# An antibody Fv against a B12-binding domain

The target is a B12-binding domain-containing protein from Desulfosporosinus, possibly a single domain of it: MSNYYEEISQNVITGQLDRVTQLTQQAIDAGNDPVEIINQGLILGMSVVGARFKSGQMFVPEVLMSARSMTAGMDMVKPLILSEDIPS

The starting antibody Fv: VH: EVQLVQSGGDLVQPGGSLRLSCAVSGFTDSLSKDTWVRQAPGRGLEWVSLISEEGKAYYADSVKGRFTISRDNSKNTLYLQMNSLRVEDTAVYYCARWDVYIFVPDLSDYWGQGTLVTVSS VL: DIQMTQSPSALSASVGDRVTITCQASQDGLLFINWYQQKPGKAPKLLIYDTSILQTGVPSRFSGGGSGTDFTFTISSLQPEDIATYYCHQDYSAPWTFGQGTKVELK

Predicted starting complex, target first:
Amino acid sequence: MSNYYEEISQNVITGQLDRVTQLTQQAIDAGNDPVEIINQGLILGMSVVGARFKSGQMFVPEVLMSARSMTAGMDMVKPLILSEDIPS
Amino acid sequence: EVQLVQSGGDLVQPGGSLRLSCAVSGFTDSLSKDTWVRQAPGRGLEWVSLISEEGKAYYADSVKGRFTISRDNSKNTLYLQMNSLRVEDTAVYYCARWDVYIFVPDLSDYWGQGTLVTVSS
Amino acid sequence: DIQMTQSPSALSASVGDRVTITCQASQDGLLFINWYQQKPGKAPKLLIYDTSILQTGVPSRFSGGGSGTDFTFTISSLQPEDIATYYCHQDYSAPWTFGQGTKVELK
Repeated sequence: MSNYYEEISQNVITGQLDRVTQLTQQAIDAGNDPVEIINQGLILGMSVVGARFKSGQMFVPEVLMSARSMTAGMDMVKPLILSEDIPS
Repeated sequence: EVQLVQSGGDLVQPGGSLRLSCAVSGFTDSLSKDTWVRQAPGRGLEWVSLISEEGKAYYADSVKGRFTISRDNSKNTLYLQMNSLRVEDTAVYYCARWDVYIFVPDLSDYWGQGTLVTVSS
Repeated sequence: DIQMTQSPSALSASVGDRVTITCQASQDGLLFINWYQQKPGKAPKLLIYDTSILQTGVPSRFSGGGSGTDFTFTISSLQPEDIATYYCHQDYSAPWTFGQGTKVELK
């Protein structure tokens, strides 16, 4: 159970869009809090990417791949927040 | 609106030095990377250098050891210090910035107007 | 270093023609490329990034595609204002590199 967030973050960092969507669905199916999936998985992964870009370790193509992977996961989770009437 | 305004182009002799400046105005809430690109007369584009926000610099092999990229964040100005200039460094030099947007993934480029550097006896 | 080999170096076409330019990278991988347009005396202008995504405000007659090492740039119906030199570009790894350019002229 606790590995979903770390695995989501790692696959956002590496820009693995299909893996991010698979892991995000698995985290949903396992009953994880949608807000935690976003914050501890998706956004946390993207924050590592942002730091690497600022330090010069990553360039534009990789950053955009990670951003698209994060966005794909976000699109899966956002409807769950709205359907549960939880403020984002 | 982001705008890049260049200065510092000149005619110099081989072995001379020159510093190009690129003042950046405007604001973005984005990740950005600043670069120098040059174009010799009648030739194609050649990347020269880039600098990350935290100051990591990369150089084309043709200028490594002779050119230094830097940025003064208090003046929002990008520099290219060119030493040991050679005739083959003759070109129009452009500064450019790429802004990356994360939450609506997108990319914008901004270019200076170009400044001519001529290296000739 | 990743070399970008662009062809042709020049072409002539009539208004309304389909124009295709190719770009080959020296290394395989998750390489995404950009396409720039440059008119004489002007700075380059980004048209396409990440192989196929049009920059905001770029007409839909421009398109890009390809994967691996082989990339294409297409103008579906050439217009007089498209007369320019076009460059492919990789910014995946430093040193960043451009293709040699393709000059597009009217017949």

Binder residues carry H: or L: for the heavy or light chain, and target residues have no prefix. Numbering is sequential along each chain. Every structure and effect described here comes from computational prediction rather than measurement.

The site comprises two helical stretches and the loop between them. The first presents M46, F53, K54 and S55, the loop carries G56 and F59, and the second, from V60 to T71, is largely hydrophobic apart from residues such as E62 and R68. In the starting design, CDR-H1 and CDR-H2 hold the end of the first helix and the loop, CDR-H3 lies across both helices, and the light chain contacts residues from F59 to R68. This design is the current lead until a variant outranks it.

## The loop and the start of the second helix

The first variant is H:E53N/H:Y58G. H:E53 rests against K54 and shares a backbone hydrogen bond with it, while H:Y58 bonds to the G56 backbone and lies against F59. The variant is a far poorer predicted binder, with no reliable placement on the target. Losing the tyrosine ring is a plausible cause, since asparagine could keep a backbone bond, but the two substitutions are not tested separately.

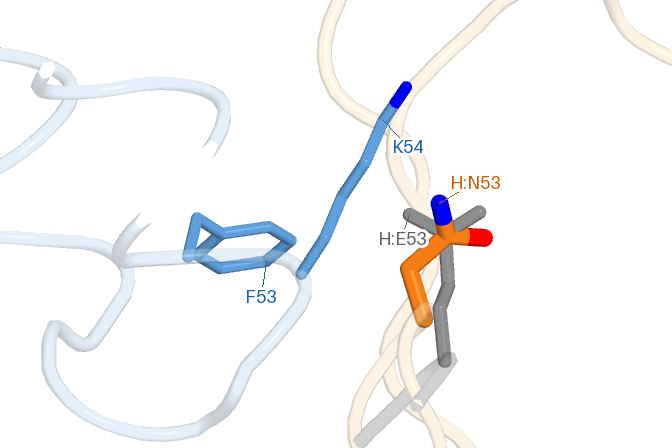
H:E53N is overlaid on the earlier pose near F53 and K54, with the old side chain gray, the new one orange and target residues blue. Only one of the repeated predictions is pictured each time, with dashes for its possible hydrogen bonds; the text goes by what most predictions agree on, which may be fewer bonds.

L:Y92N replaces a CDR-L3 tyrosine that leans on E62. Binding is predicted to be much weaker, and the model settles on no clear pose. Asparagine is probably too small to supply the broad packing surface of the ring.

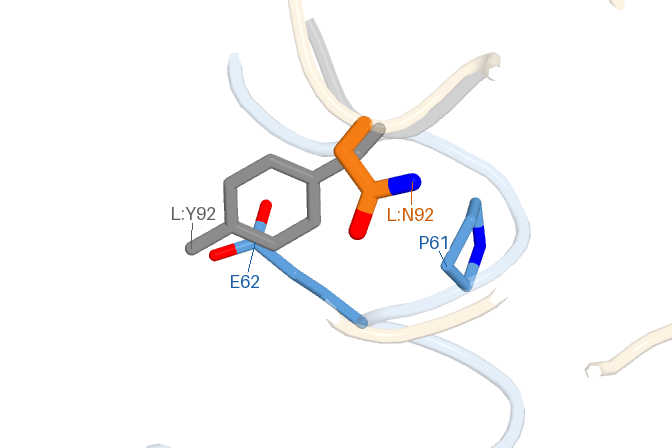
L:Y92N is overlaid on the earlier pose beside P61 and E62.

L:W96F changes a CDR-L3 ring that meets F59. This variant is predicted to bind better and becomes the current lead. Phenylalanine still touches F59, H:K33 trades F59 for V60, and L:L31 gains P61 and M65. The smaller ring may let its neighbors settle closer while preserving the aromatic contact.

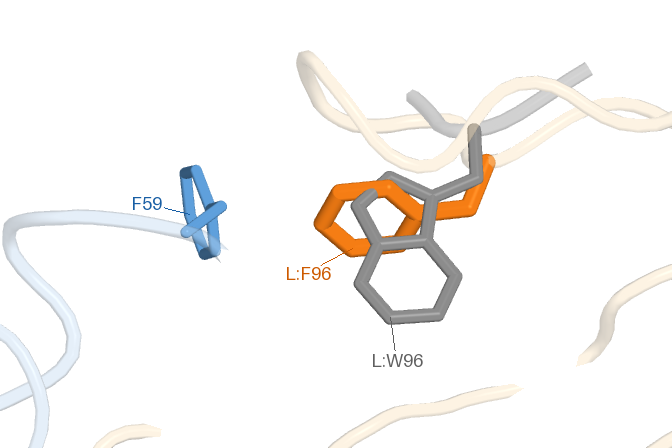
L:W96F is shown with F59.

## The hydrophobic face and its borders

In H:Y58M/H:V100F, the tyrosine at G56 and F59 changes along with a valine that sits among F53, V60 and L64. The pair ranks lower than the current lead. Methionine keeps F59 but loses the hydrogen bond to G56, and phenylalanine touches V63 and L64, giving up F53 and V60. Contacts appear elsewhere, including a bond from H:K56 to the G56 backbone, while H:P105 loses R68. Either the missing hydroxyl or the added bulk could be responsible.

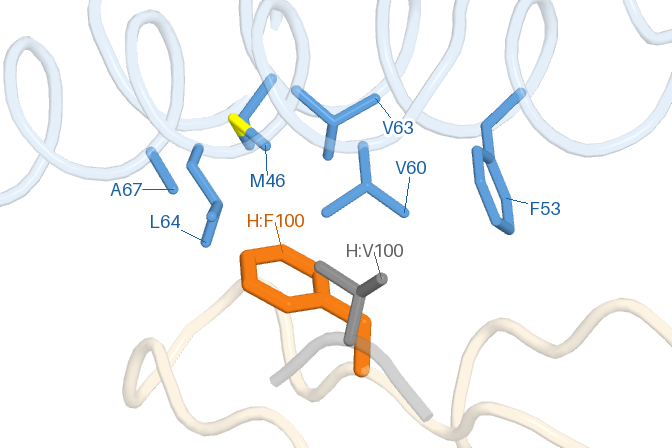
H:V100F is shown among M46, F53, V60, V63, L64 and A67.

L:Y49K alters a framework tyrosine that covers L64. It is computed to be strongly unfavorable, leaving the binding mode uncertain. A likely reason is that lysine covers a leucine poorly and brings positive charge near R68.

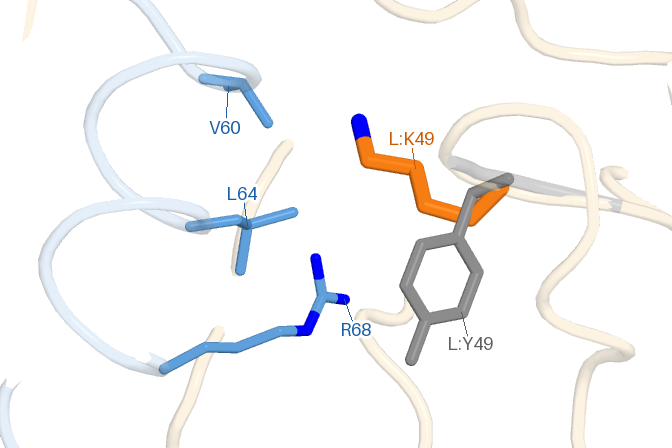
L:Y49K is overlaid on the earlier pose with V60, L64 and R68.

H:S52E/L:Y92F changes a serine that bonds to the K54 backbone and the tyrosine that now touches both P61 and E62. The result is a poorer predicted binder. Glutamate lies against G56 without the serine's hydrogen bond, phenylalanine retains only E62, and L:L31 loses P61 and E62. Each substitution removes a hydroxyl, and either loss may matter.

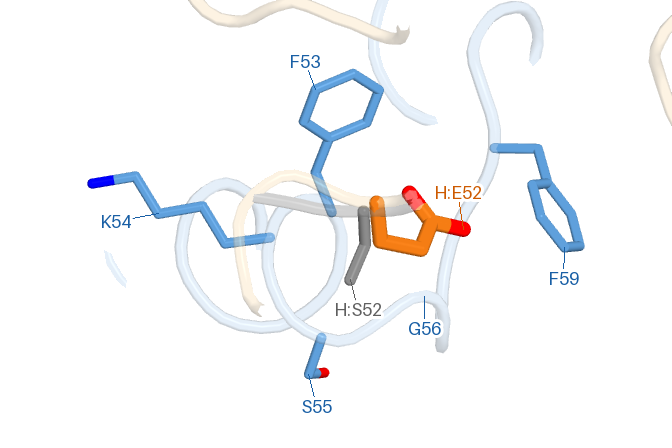
H:S52E is shown with F53, K54, S55, G56 and F59.

## The CDRs around the two helices

H:T28S/H:S32Y lies in CDR-H1, where H:T28 makes no lasting target contact and H:S32 only grazes F53. This variant ranks higher, and both substitutions are carried forward. The new serine stays clear of the target and the tyrosine still just brushes F53, while H:V100 loses V60 and L:L31 loses P61 and E62. The contacts do not explain the gain.

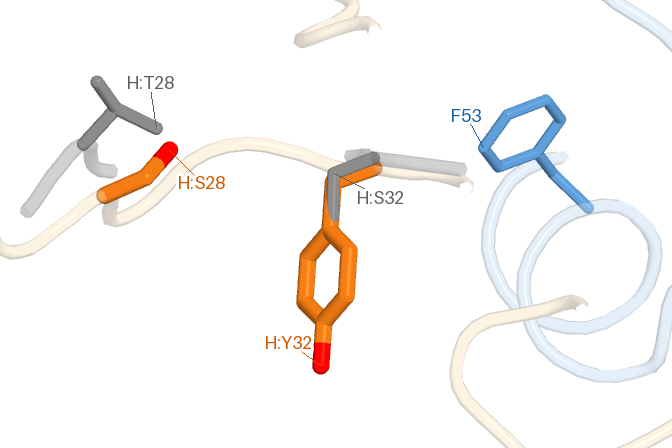
H:S32Y and H:T28S are shown with F53.

H:D106S/L:Y92M replaces an aspartate at the edge of L64 and the tyrosine over P61 and E62. The variant is predicted to bind far worse. The Fv shifts on the target, and neither new residue holds a stable contact. Together with L:Y92N, this suggests that the ring of L:Y92 helps position the binder, although H:D106S may contribute.

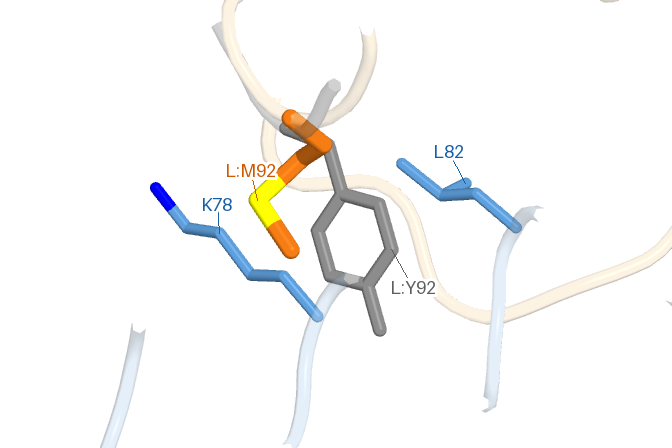
L:Y92M is shown with K78 and L82, with the earlier binder overlaid on the variant's pose.

Next comes H:E54G/H:P105A. H:E54 contacts K54 and S55 and makes a backbone hydrogen bond with K54, while H:P105 fits against A67, R68 and T71. The variant ranks far lower and yields no dependable pose. Both substitutions remove packing surface and free the backbone, so either could loosen its loop.

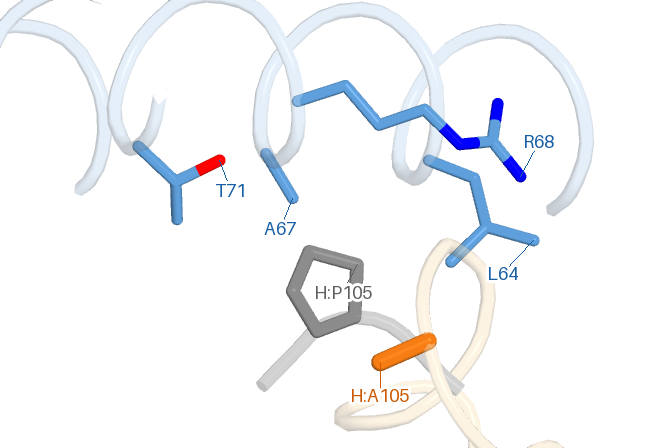
H:P105A is overlaid on the earlier pose with L64, A67, R68 and T71.

H:L31E/H:E54G pairs the same glycine substitution beside K54 and S55 with a change to the leucine covering G50, F53 and K54. Predicted binding is much weaker, with no well-defined complex. Placing a carboxylate against F53 is probably costly even with K54 nearby, but the glycine could also account for the result.

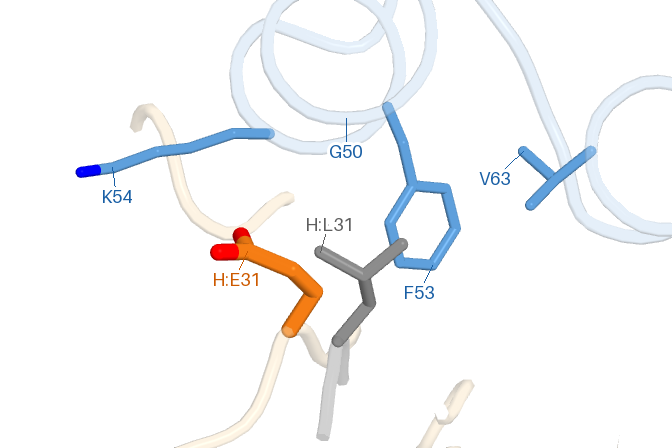
H:L31E is shown with G50, F53, K54 and V63.

H:K56T/H:I102V shortens a lysine that touches G56 and an isoleucine that touches M46 and A67. This variant is predicted to bind more tightly and becomes the current lead. Threonine forms a hydrogen bond to the S55 backbone, valine keeps both hydrophobic partners, and L:L31 regains P61 and E62. The new bond is an attractive explanation, because helix ends expose unpaired backbone groups, though the valine may share the credit.

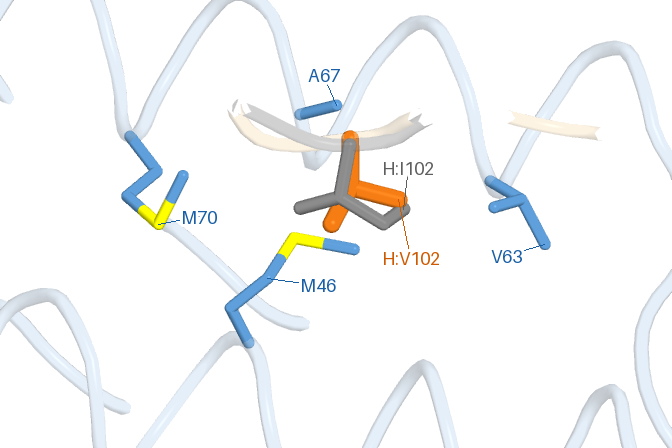
H:I102V is shown with M46, V63, A67 and M70.

## CDR-H3 and its surroundings

H:F103L/H:P105Q changes the ring on M70 and the proline against A67, R68 and T71. The combination is computed to be highly unfavorable. Leucine scarcely reaches M70, while glutamine keeps A67 and forms a hydrogen bond to T71. Nearby, H:V100 loses L64 and H:V102 loses A67. The added polar bond apparently cannot make up for poorer packing along the loop.

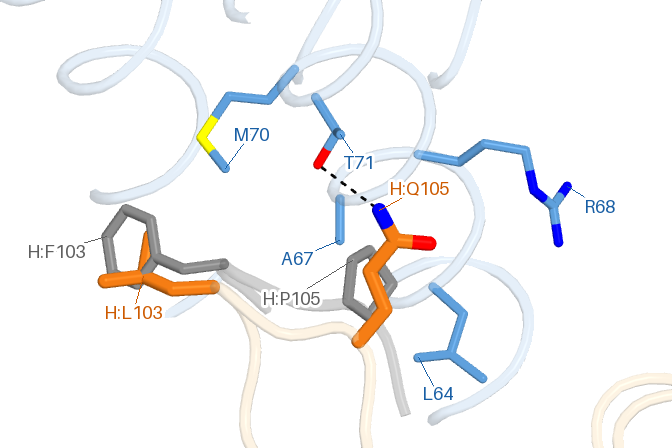
H:P105Q and H:F103L are shown with L64, A67, R68, M70 and T71.

H:W98F/L:Q55A involves residues in CDR-H3 and CDR-L2 that have no persistent contact with the target. The variant is a better predicted binder and takes over as the current lead. Neither new residue engages the target, so direct contacts offer no explanation. An effect on packing within the Fv is one possibility.

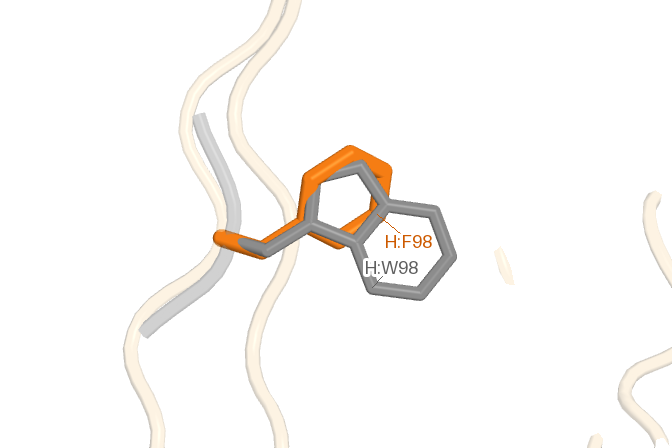
H:W98F is shown, with no target residue close enough to draw.

## The K54 helix end and the light-chain edge

H:L31E/H:E54D replaces the leucine over G50, F53 and K54 and shortens the glutamate beside K54 and S55. It ranks far below the current lead and cannot be placed with confidence. Keeping the charge of H:E54 is thus not enough in this pairing. Suspicion falls on H:L31E, although aspartate may simply be too short.

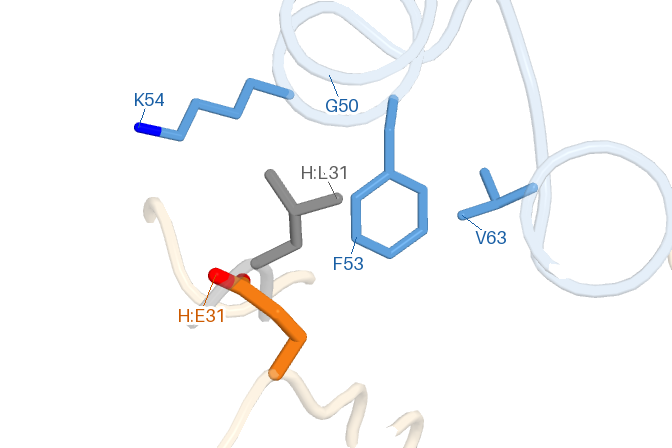
H:L31E is shown near G50, F53, K54 and V63.

H:E54L/H:D106G removes two acidic side chains, one against K54 and S55 and the other just grazing L64. The variant is predicted to bind much more weakly, and no convincing pose emerges. Leucine would forfeit any attraction to K54, and glycine could make CDR-H3 too flexible. Neither position is ever changed alone, so the cause remains open.

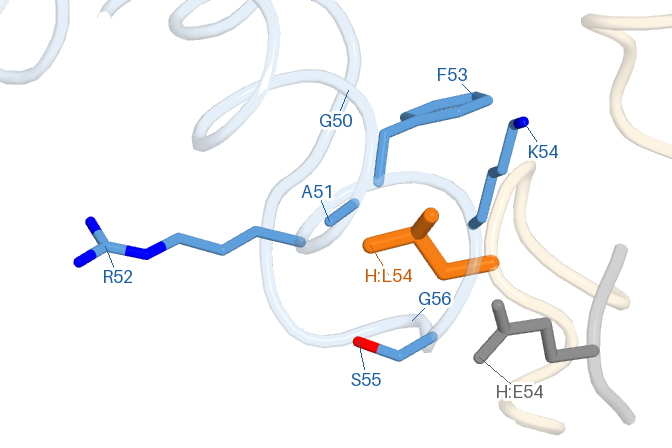
H:E54L is overlaid on the earlier pose beside the target stretch from G50 to G56.

L:L30Y enlarges a CDR-L1 residue in marginal contact with P61. Predicted binding is essentially unchanged, and the current lead stays. Tyrosine finds no steady partner, L:L31 loses P61 and E62, and L:D50 loses L64. These peripheral contacts seem to count for little.

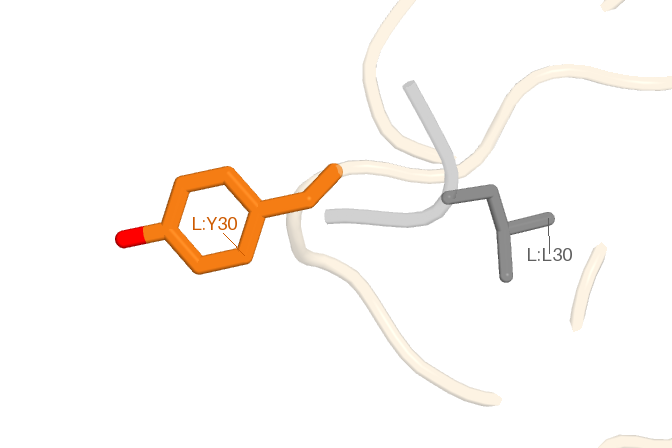
L:L30Y is shown, with no target residue near enough to draw.

H:E53Y/L:F96V changes a glutamate resting on K54 and the phenylalanine against F59. This is a far poorer predicted binder. The pose moves, bringing the tyrosine to T14, and valine hardly meets F59, although H:L50 picks up that contact. Valine may be too small to replace an aromatic ring here, or the tyrosine may disturb the fit of CDR-H2.

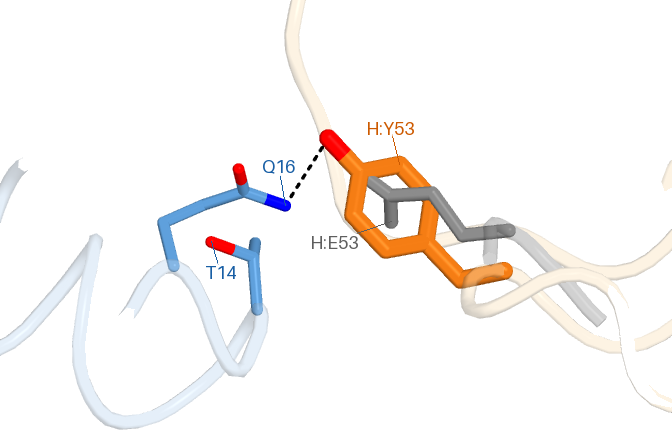
H:E53Y is shown with T14 and Q16, with the earlier binder overlaid on the variant's pose.

## The whole interface

The best design carries H:T28S/H:S32Y/H:K56T/H:W98F/H:I102V and L:Q55A/L:W96F. It ranks far higher than the start, and its interface is predicted with confidence.

Its sequence is: VH: EVQLVQSGGDLVQPGGSLRLSCAVSGFSDSLYKDTWVRQAPGRGLEWVSLISEEGTAYYADSVKGRFTISRDNSKNTLYLQMNSLRVEDTAVYYCARFDVYVFVPDLSDYWGQGTLVTVSS VL: DIQMTQSPSALSASVGDRVTITCQASQDGLLFINWYQQKPGKAPKLLIYDTSILATGVPSRFSGGGSGTDFTFTISSLQPEDIATYYCHQDYSAPFTFGQGTKVELK

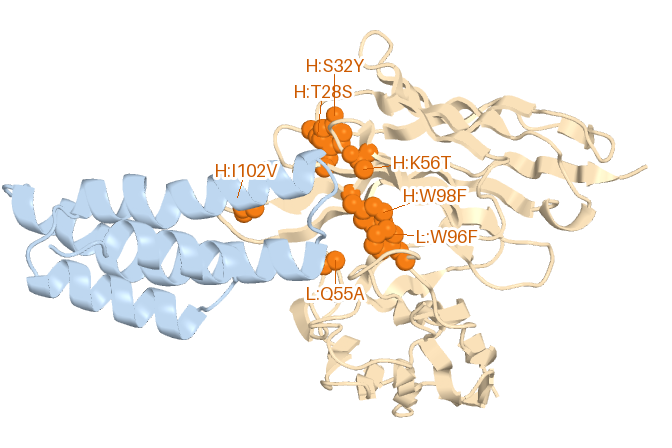
The final complex is shown with the target pale blue, the binder pale orange and the side chains that differ from the start as orange spheres.

The predictions favor a binder that covers the hydrophobic face closely. H:V100 and H:V102 provide compact side chains for F53, L64, M46 and A67, while H:F103 covers M70, H:P105 fits the second helix and H:L31 lies over F53. In the light chain, aromatic rings are preferred at L:Y49 against L64, L:Y92 against P61 and E62, and L:F96 against F59, where phenylalanine outranks tryptophan.

Around this core, the favored design offers hydroxyl side chains, H:S52, H:T56 and H:Y58, to the target backbone from K54 to G56. It also retains H:E54 beside K54 and a salt bridge from L:D50 to R68, which no substitution tests directly.

The clearest changes to avoid are lysine at L:Y49 and asparagine at L:Y92. Paired substitutions argue more tentatively against charge at H:L31, bulk at H:V100, a small aliphatic residue at L:F96, replacement of H:E54 or H:P105, and new glycines in the contacting loops. Positions with little or no target contact also deserve attention, since changes there can improve predicted binding.